The binder in this study, a nanobody, covers a mostly helical surface on the nucleotidyltransferase substrate binding protein of Piscirickettsia salmonis. One stretch of this surface mixes acidic and hydrophobic side chains before running into a loop, and another presents lysines. All structures and binding effects described here are computed predictions, not laboratory measurements.

Target sequence: MTKRWVKSLESLEKATSALKEVADFYLEGGHNQMMLNIIRDSLIQRFEFTVELAHKTFNFYAKDQGGSHEEFAKQRVRKAAKAGLIENSQAWIDMINSRNDTSHNYDQKSAEEIAKSIVKNYVALLNEAVTKLQNKRAESHD

Starting nanobody: QVQLVESGGGLVQVGGSLRLSCVVSGSRFRLVLLGWYRQAPGKRREMVADIFGINEADYAGSVKGRFTISRDNAKKTSYLQMNNVKPEDTGVYYCRLWQRGDYWGQGTQVTVSS

The predicted pose of the binder on its target:
């Protein structure tokens, strides 16, 4: 039987990879305005989904290690940092705030700024967490 | 294959100006997002400026109004124009390219003296 957090990590791996593919396409350039709008919408949708999966996976991992349930994403991130899954808690907090902004105030300027932040910073943060979770999975198979 | 080579660093007096260049070679793709970062001794590497496309530039607050990032697509070159430099601008300056990979130059030293 595969542990709950390992199944969640598998979904997170796929989501992070899908986000990376759109980020790479965005960075290829040469897109007309209609295509840029489509790419930015895809980046933001995949980003929101991936961030939700990430802190959910952190919570499943913490519970598997005997920890308590956390309801809020920011507390899940702080516990994940203590567990060695995150090196920069503040960068993750900033990312969660950015994700929350897409839900409350979605206009073209905000979409452009968030799309840039995703490709500059957030893809790397998510990949780092996936790598650390993968290392924890390898340790648990011993 | 992708290489970034910085040049233009050196000694500059407080209030003076310096222009850094970064030549990109070996890329098969358009240069869409280019950046400049800096690292003072004992500090983390920090963002200075980046440019998306032709003219969408962002700056760290500490350099806004003093530094200008630009690019020459024909020469595959990014520039950082540093005006009215301050002692806190001293450090190693790195150019960065975001593509399929994350590419960095080797760095060029900028030293601001009084």
């Amino acid at each position: 039987m595969t542990k709950r957090w390992v199944k969640s990590l598998e979904s997170l791996e796929k989501a992070t990879s899908a986000l990376k593919e759109v980020a790479d396409f965005y960075l290829e350039g040469g897109h007309n305005q209609m295509m840029l709008n489509i790419i930015r919408d895809s980046l933001i949708q995949r980003f929101e989904f991936t961030v939700e999966l990430a802190h959910k996976t952190f919570n499943f991992y913490a519970k598997d290690q005997g920890g308590s349930h956390e309801e809020f994403a920011k507390q899940r991130v702080r516990k994940a940092a203590k567990a060695g899954l995150i090196e920069n808690s503040q960068a993750w907090i900033d990312m969660i705030n950015s994700r929350n902004d897409t839900s409350h105030n979605y206009d073209q300027k905000s979409a452009e700024e968030i799309a840039k932040s995703i490709v500059k910073n957030y893809v790397a943060l998510l990949n780092e967490a996936v790598t650390k979770l993968q290392n924890k999975r390898a340790e648990s198979h011993d | 294959q992708v290489q970034l080579v910085e040049s233009g660093g050196g000694l500059v007096q407080v209030g003076g100006s310096l222009r850094l260049s970064c030549v990109v070679s070996g890329s098969r793709f358009r240069l869409v997002l280019l950046g400049w970062y800096r690292q003072a001794p004992g500090k983390r590497r920090e963002m200075v400026a980046d440019i998306f496309g032709i003219n969408e530039a962002d700056y760290a607050g500490s350099v806004k109004g003093r530094f200008t990032i630009s690019r020459d697509n024909a020469k595959k070159t990014s520039y950082l124009q540093m005006n009215n430099v301050k002692p806190e601008d001293t450090g190693v300056y790195y150019c960065r390219l975001w593509q399929r990979g994350d590419y960095w130059g080797q760095g060029t030293q900028v030293t601001v003296s009084s």

Residues are numbered sequentially along each chain, not by an antibody scheme. Every mutation is in the binder, and each variant is built on and compared with the current lead, the best design up to that point.

What happens with D50E and E56D in CDR2, where D50 packs against and forms a salt bridge with target K120, and E56 pairs with target K116? Predicted binding is improved, and this variant becomes the current lead. Both salt bridges survive the change in side-chain length, although D56 lies near the like-charged target E113 and binder W98 loses its packing on target L27. The contacts do not explain the gain.

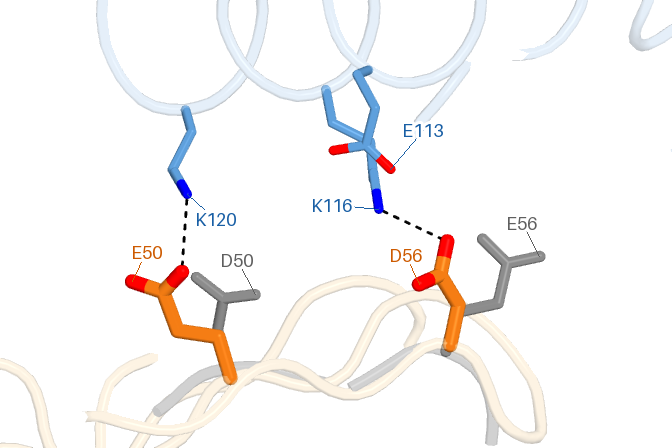
E56D and D50E near target E113, K116 and K120, with old side chains gray, new ones orange and target residues blue. Here and below, any dashes link polar atoms that lie close in one sampled model; a bond that most other predictions lack is treated as absent in the text.

How does the lead respond to F29W, L33I and D56N? In CDR1, F29 rests on target E28 and L33 on target L27 and K120, while D56 pairs with target K116. The combination is predicted to diminish binding and is dropped. No reliable pose emerges, so new contacts cannot be read. Losing the charge opposite K116 could contribute, as could reshaping either packing residue.

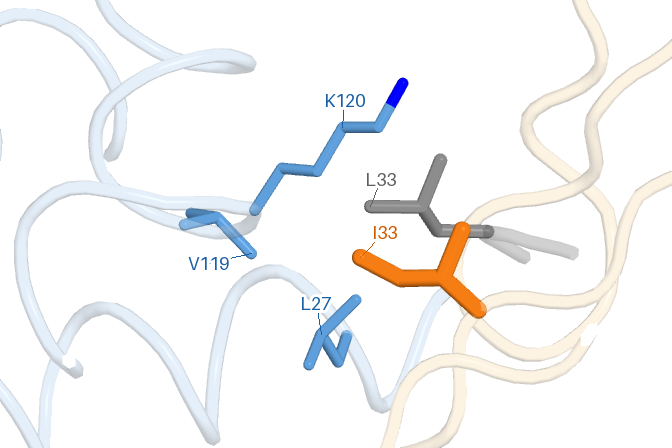
L33I beside target L27, V119 and K120.

What about F29M, V32M and R100W? F29 touches target E28 and V32 touches target L27. In CDR3, R100 packs on target D24, forms a salt bridge with E28 and makes a backbone hydrogen bond to K20. Predicted binding is greatly reduced, and the lead stands. The binder can no longer be placed with confidence. Tryptophan cannot supply arginine's ion pair, but the two flexible methionines may matter as well.

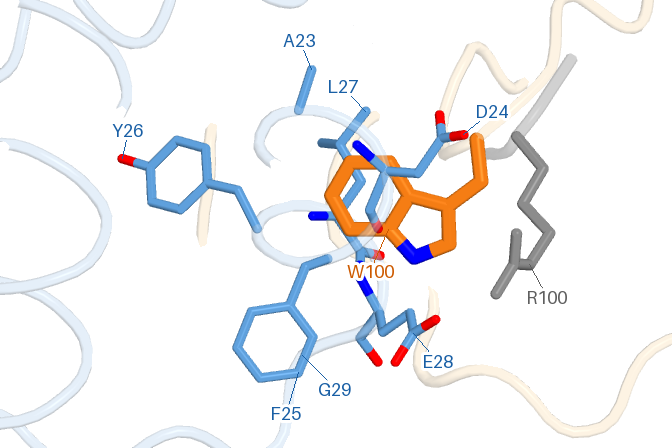
R100W near target residues A23 through G29, with the variant laid onto the earlier design's pose.

Suppose the mutations are E50D, R100Y and D102S: what follows? E50 pairs with target K120, R100 engages target K20, D24 and E28, and D102 in CDR3 has no steady contact. This set is predicted to boost binding greatly, and all three mutations carry forward. D50 keeps the bridge to K120, while Y100 packs on D24 and E28 and hydrogen bonds to E28. S102 stays clear of the target. Binder R30 also gains a backbone-to-backbone hydrogen bond with target E28, and binder D58 gains a salt bridge with K120. Tyrosine plausibly suits this acidic patch by combining a flat ring with a hydroxyl donor, though no single mutation can be credited.

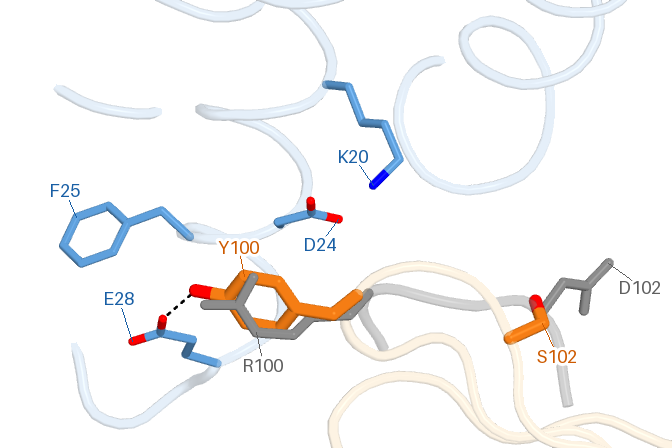
R100Y and D102S with target K20, D24, F25 and E28.

How do F52Y and G53S fare in CDR2, where F52 packs on target Y26 and K116 and G53 makes no lasting contact? They are predicted to be very damaging and are not kept. The model settles on no dependable pose. A hydroxyl added to a packed ring may be hard to accommodate, or the loop may miss glycine's flexibility.

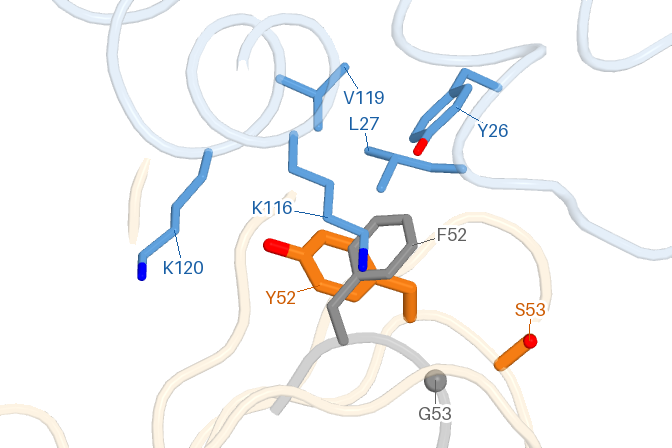
F52Y and G53S with target Y26, L27, K116, V119 and K120.

What if F52Y comes with V32L and L33V? In the current lead, V32 sits on target L27, L33 on target K120, and F52 on target Y26 and K116. Predicted binding is sharply reduced, so the lead is retained. With the binding geometry uncertain, one can only infer that changing three packing residues spoils the fit, even though each replacement is chemically conservative.

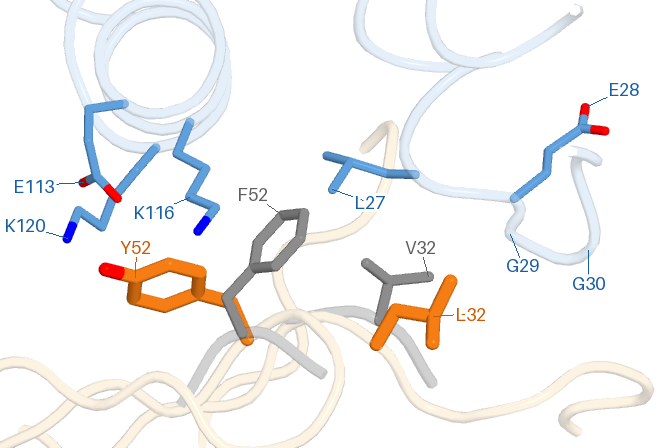
F52Y and V32L near target L27, E28, K116 and K120, with the variant superimposed on the earlier design's pose.

Where do F52Y, I54N and D56E take the design? Within CDR2, F52 lies against target Y26 and K116, I54 has no steady contact, and D56 pairs with K116 close to target E113. The variant is predicted to diminish binding severely and is set aside. It yields no trustworthy pose. Glutamate at 56 bridges to K116 in the starting design, so suspicion leans toward the recurring F52Y.

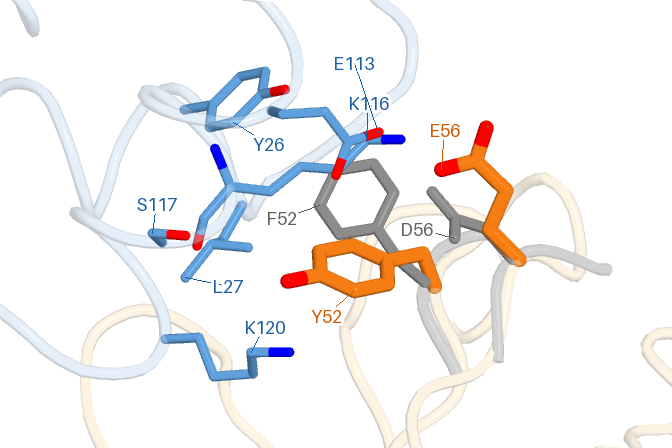
F52Y and D56E near target Y26, E113, K116 and K120, with the variant placed on the earlier design's pose.

What is the effect of L33V, G53S and I54N, given that L33 packs on target K120 and the other two residues lack steady contacts? Predicted binding is much reduced, and the lead stays. The complex cannot be modelled with confidence. Valine may be too short to reach the hydrocarbon stem of K120, but this variant alone cannot separate that from the CDR2 mutations.

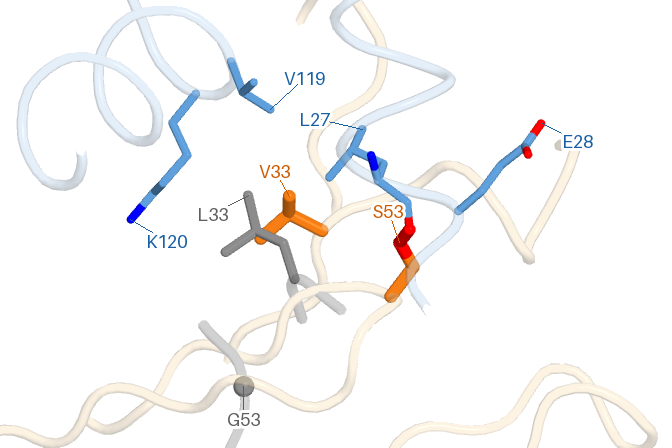
L33V and G53S with target L27, E28, V119 and K120.

How does CDR3 take W98M and Y100R? W98 packs on target K120 and hydrogen bonds to its backbone, while Y100 lies on target D24 and E28 and hydrogen bonds to E28. The pair is predicted to be highly damaging and is discarded. No clear pose is found. Methionine lacks tryptophan's broad ring and NH donor, and restoring arginine gives up the tyrosine contacts, so both mutations may have a cost.

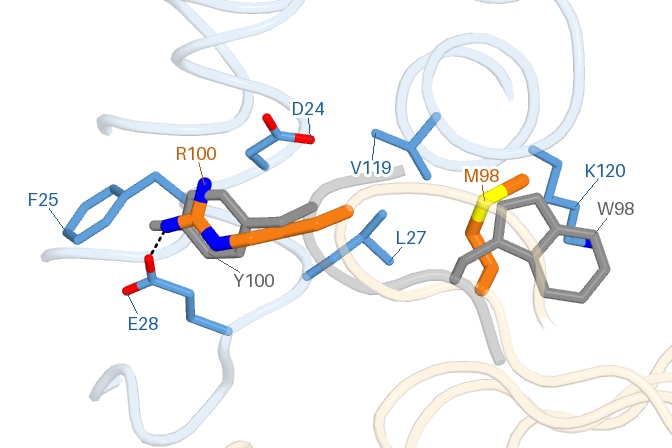
Y100R and W98M among target D24, F25, L27, E28, V119 and K120.

What comes of F52Y with D58P, when F52 packs on target Y26 and K116 and D58 forms a salt bridge with target K120? Predicted binding is strongly reduced, and neither mutation is adopted. The binder's placement is unresolved. Proline removes a negative charge and constrains the backbone, either of which could add to any penalty from tyrosine at 52.

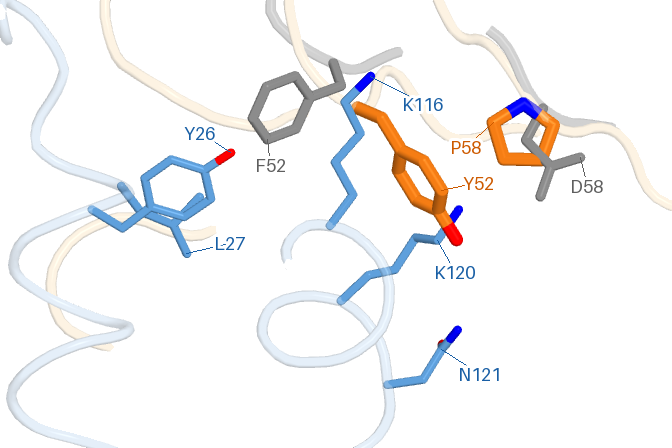
F52Y and D58P near target Y26, L27, K116 and K120, with the variant laid onto the earlier design's pose.

How do R28I and D56E compare with the lead? Binder R28 in CDR1 has no steady contact, and D56 pairs with target K116 near E113. Together they are predicted to diminish binding greatly, so the lead holds. There is no firm pose to inspect. The shorter aspartate may fit this lead better, or R28 may support its loop indirectly. The known contacts do not account for so large an effect.

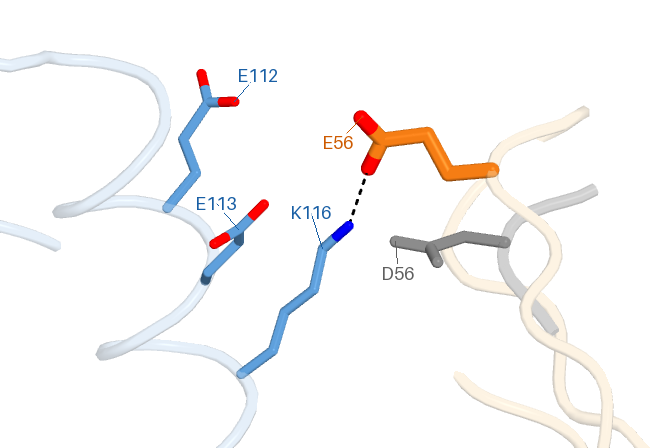
D56E beside target E112, E113 and K116.

What do G53S and I54N do on their own, at two CDR2 positions without steady target contacts? They are predicted to be advantageous, and the variant becomes the current lead. S53 still makes no lasting contact and N54 only grazes target K116, but contacts change elsewhere. Binder F52 trades target Y26 for V119, binder W98 regains target L27, and binder framework residue R44 forms a salt bridge with target E87. D56 also no longer sits close to target E113. The polar pair may help by adjusting how the loop, and with it the binder, is seated.

This comparison also isolates L33V: the same pair with valine at 33 has far weaker predicted binding, which suggests that leucine's reach matters. It likewise makes F52Y the likelier source of trouble in the variants that combine it with G53S or I54N.

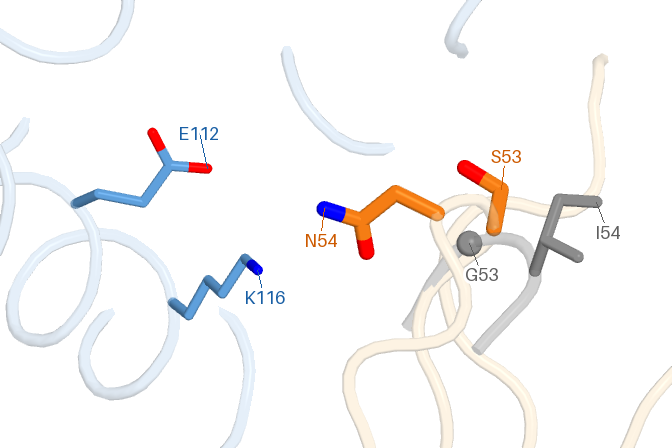
I54N and G53S near target E112 and K116.

What results from Q99S and Y100W in CDR3? Q99 only brushes target L27, while Y100 packs on target D24 and E28 and hydrogen bonds to E28. Predicted binding is greatly reduced, and the lead is kept. Yet W100 makes the same kinds of contact as tyrosine, and S99 lightly touches D24 and L27. The contacts leave the loss unexplained, a reminder that similar interactions need not mean an equally good fit.

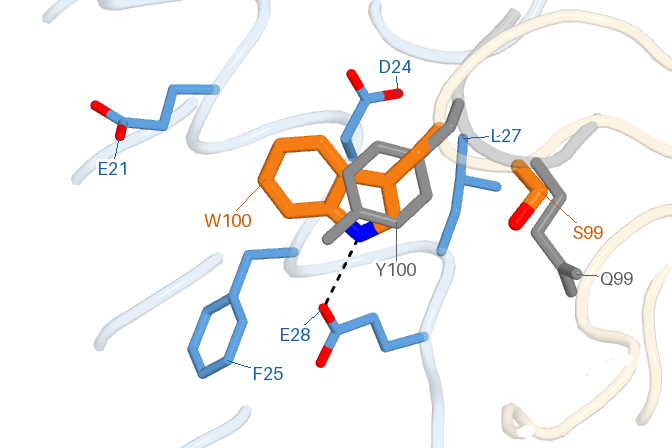
Y100W and Q99S with target E21, D24, F25, L27 and E28.

How does the design fare with F29Y, D56N and Y100D? F29 rests on target E28, D56 pairs with target K116, and Y100 covers target D24 and E28. The set is predicted to be severely damaging and goes no further. No convincing pose is obtained. Charge offers a plausible reason, since D100 would face two acidic residues and N56 cannot form a salt bridge.

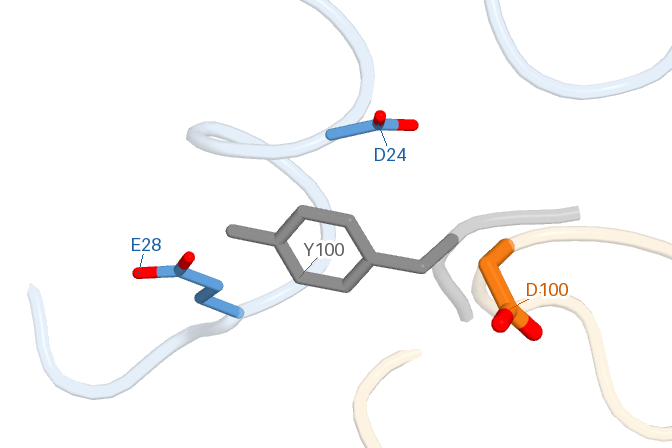
Y100D beside target D24 and E28.

What happens when F29I and D56G replace the ring on target E28 and the acid paired with target K116? Predicted binding is heavily reduced, leaving the lead in place. The binder has no well-defined position. Glycine removes the ion pair and may loosen CDR2, while isoleucine lacks phenylalanine's flat face, and the two effects cannot be separated.

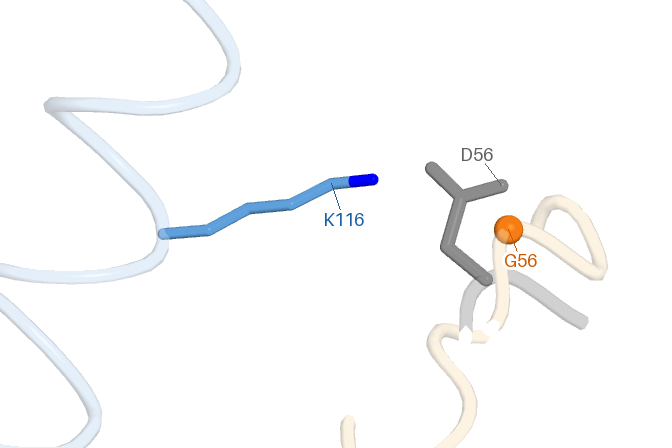
D56G beside target K116.

What about L34I in CDR1 and A57T in CDR2, where neither original residue steadily touches the target? The two are predicted to diminish binding greatly and are not carried forward. The pose becomes uncertain, and direct contacts offer no explanation. Both new side chains branch next to the backbone, which might disturb the neighboring contact residues.

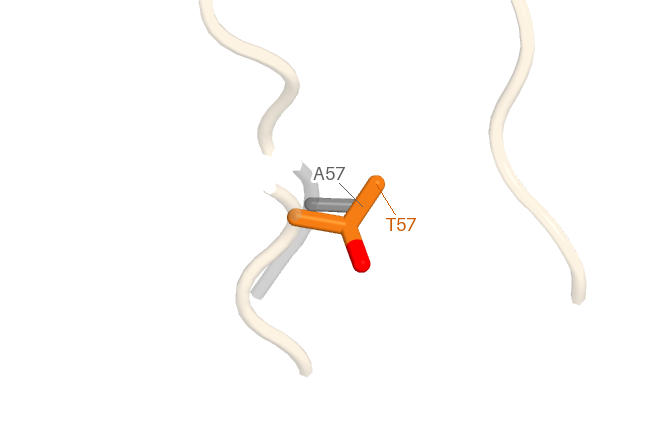
A57T, with the variant laid onto the earlier design's pose and no target residue close enough to be drawn.

How do F29S, V32L and L34I play out in CDR1? F29 packs on target E28, V32 packs on target L27, and L34 has no steady contact. Predicted binding is reduced, and the current lead remains. The pose shifts: S29 loses contact, L32 touches both L27 and E28, and I34 stays off the target. Binder L33 and F52 pick up target L27 and Y26, respectively. Binder R30 still hydrogen bonds to the backbone of target E28, but loses its backbone-to-backbone bond and its packing on target G29 and G30. The added packing apparently does not make up for this looser hold on the target's loop.

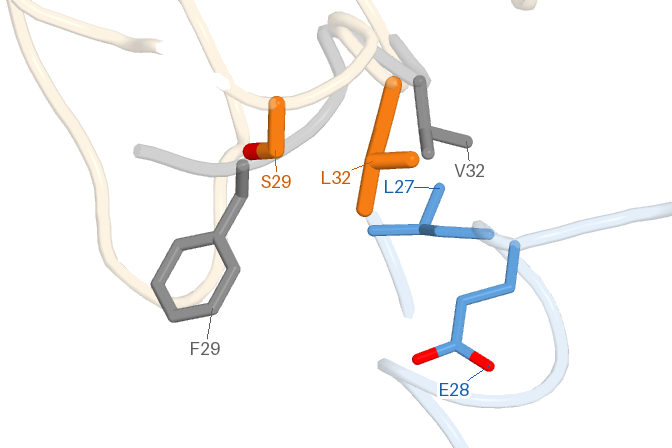
V32L and F29S near target L27 and E28, with the old binder laid onto the new pose.

The best design overall is the lead established by G53S and I54N, which also carries E56D, R100Y and D102S, with position 50 back at aspartate. Its interface is modelled with confidence, and its predicted binding is much improved over the start.

Final nanobody: QVQLVESGGGLVQVGGSLRLSCVVSGSRFRLVLLGWYRQAPGKRREMVADIFSNNDADYAGSVKGRFTISRDNAKKTSYLQMNNVKPEDTGVYYCRLWQYGSYWGQGTQVTVSS

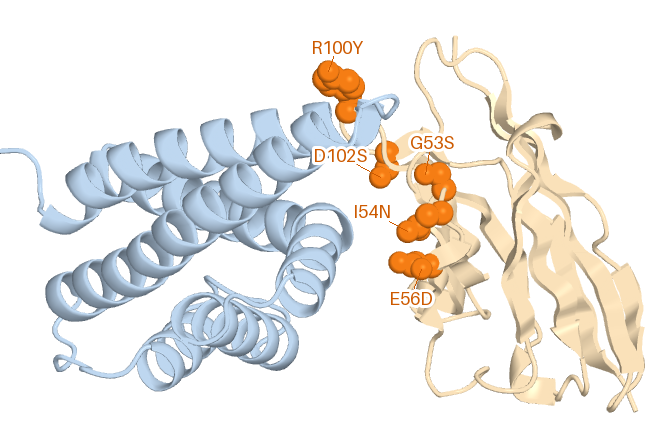
The whole final complex, with the target pale blue, the binder pale orange and side chains that differ from the start as orange spheres.

For this target, the predictions favor meeting the lysines with both negative charge and hydrophobic packing. Binder D50 and D58 pair with target K120 while L33 and W98 pack against it, and W98 also hydrogen bonds to its backbone. Binder D56 pairs with target K116, and F52 covers K116 and V119. Small polar residues at binder positions 53 and 54 are favored as a pair, and framework R44 adds a salt bridge to target E87.

On the other stretch, the predictions favor tyrosine at binder position 100 over target D24 and E28, with binder F29 also against E28. Binder V32 and W98 cover target L27, and binder R30 holds the backbone of target E28 and the adjoining glycines.

The clearest mutation to avoid is shortening binder L33 to valine. Tyrosine at 52, an uncharged residue at 56, tryptophan or aspartate at 100, and replacements of F29, V32 or W98 also appear only in variants with weaker predicted binding, though always alongside other mutations. Even positions that do not touch the target call for care, since changes there can move predicted binding in either direction.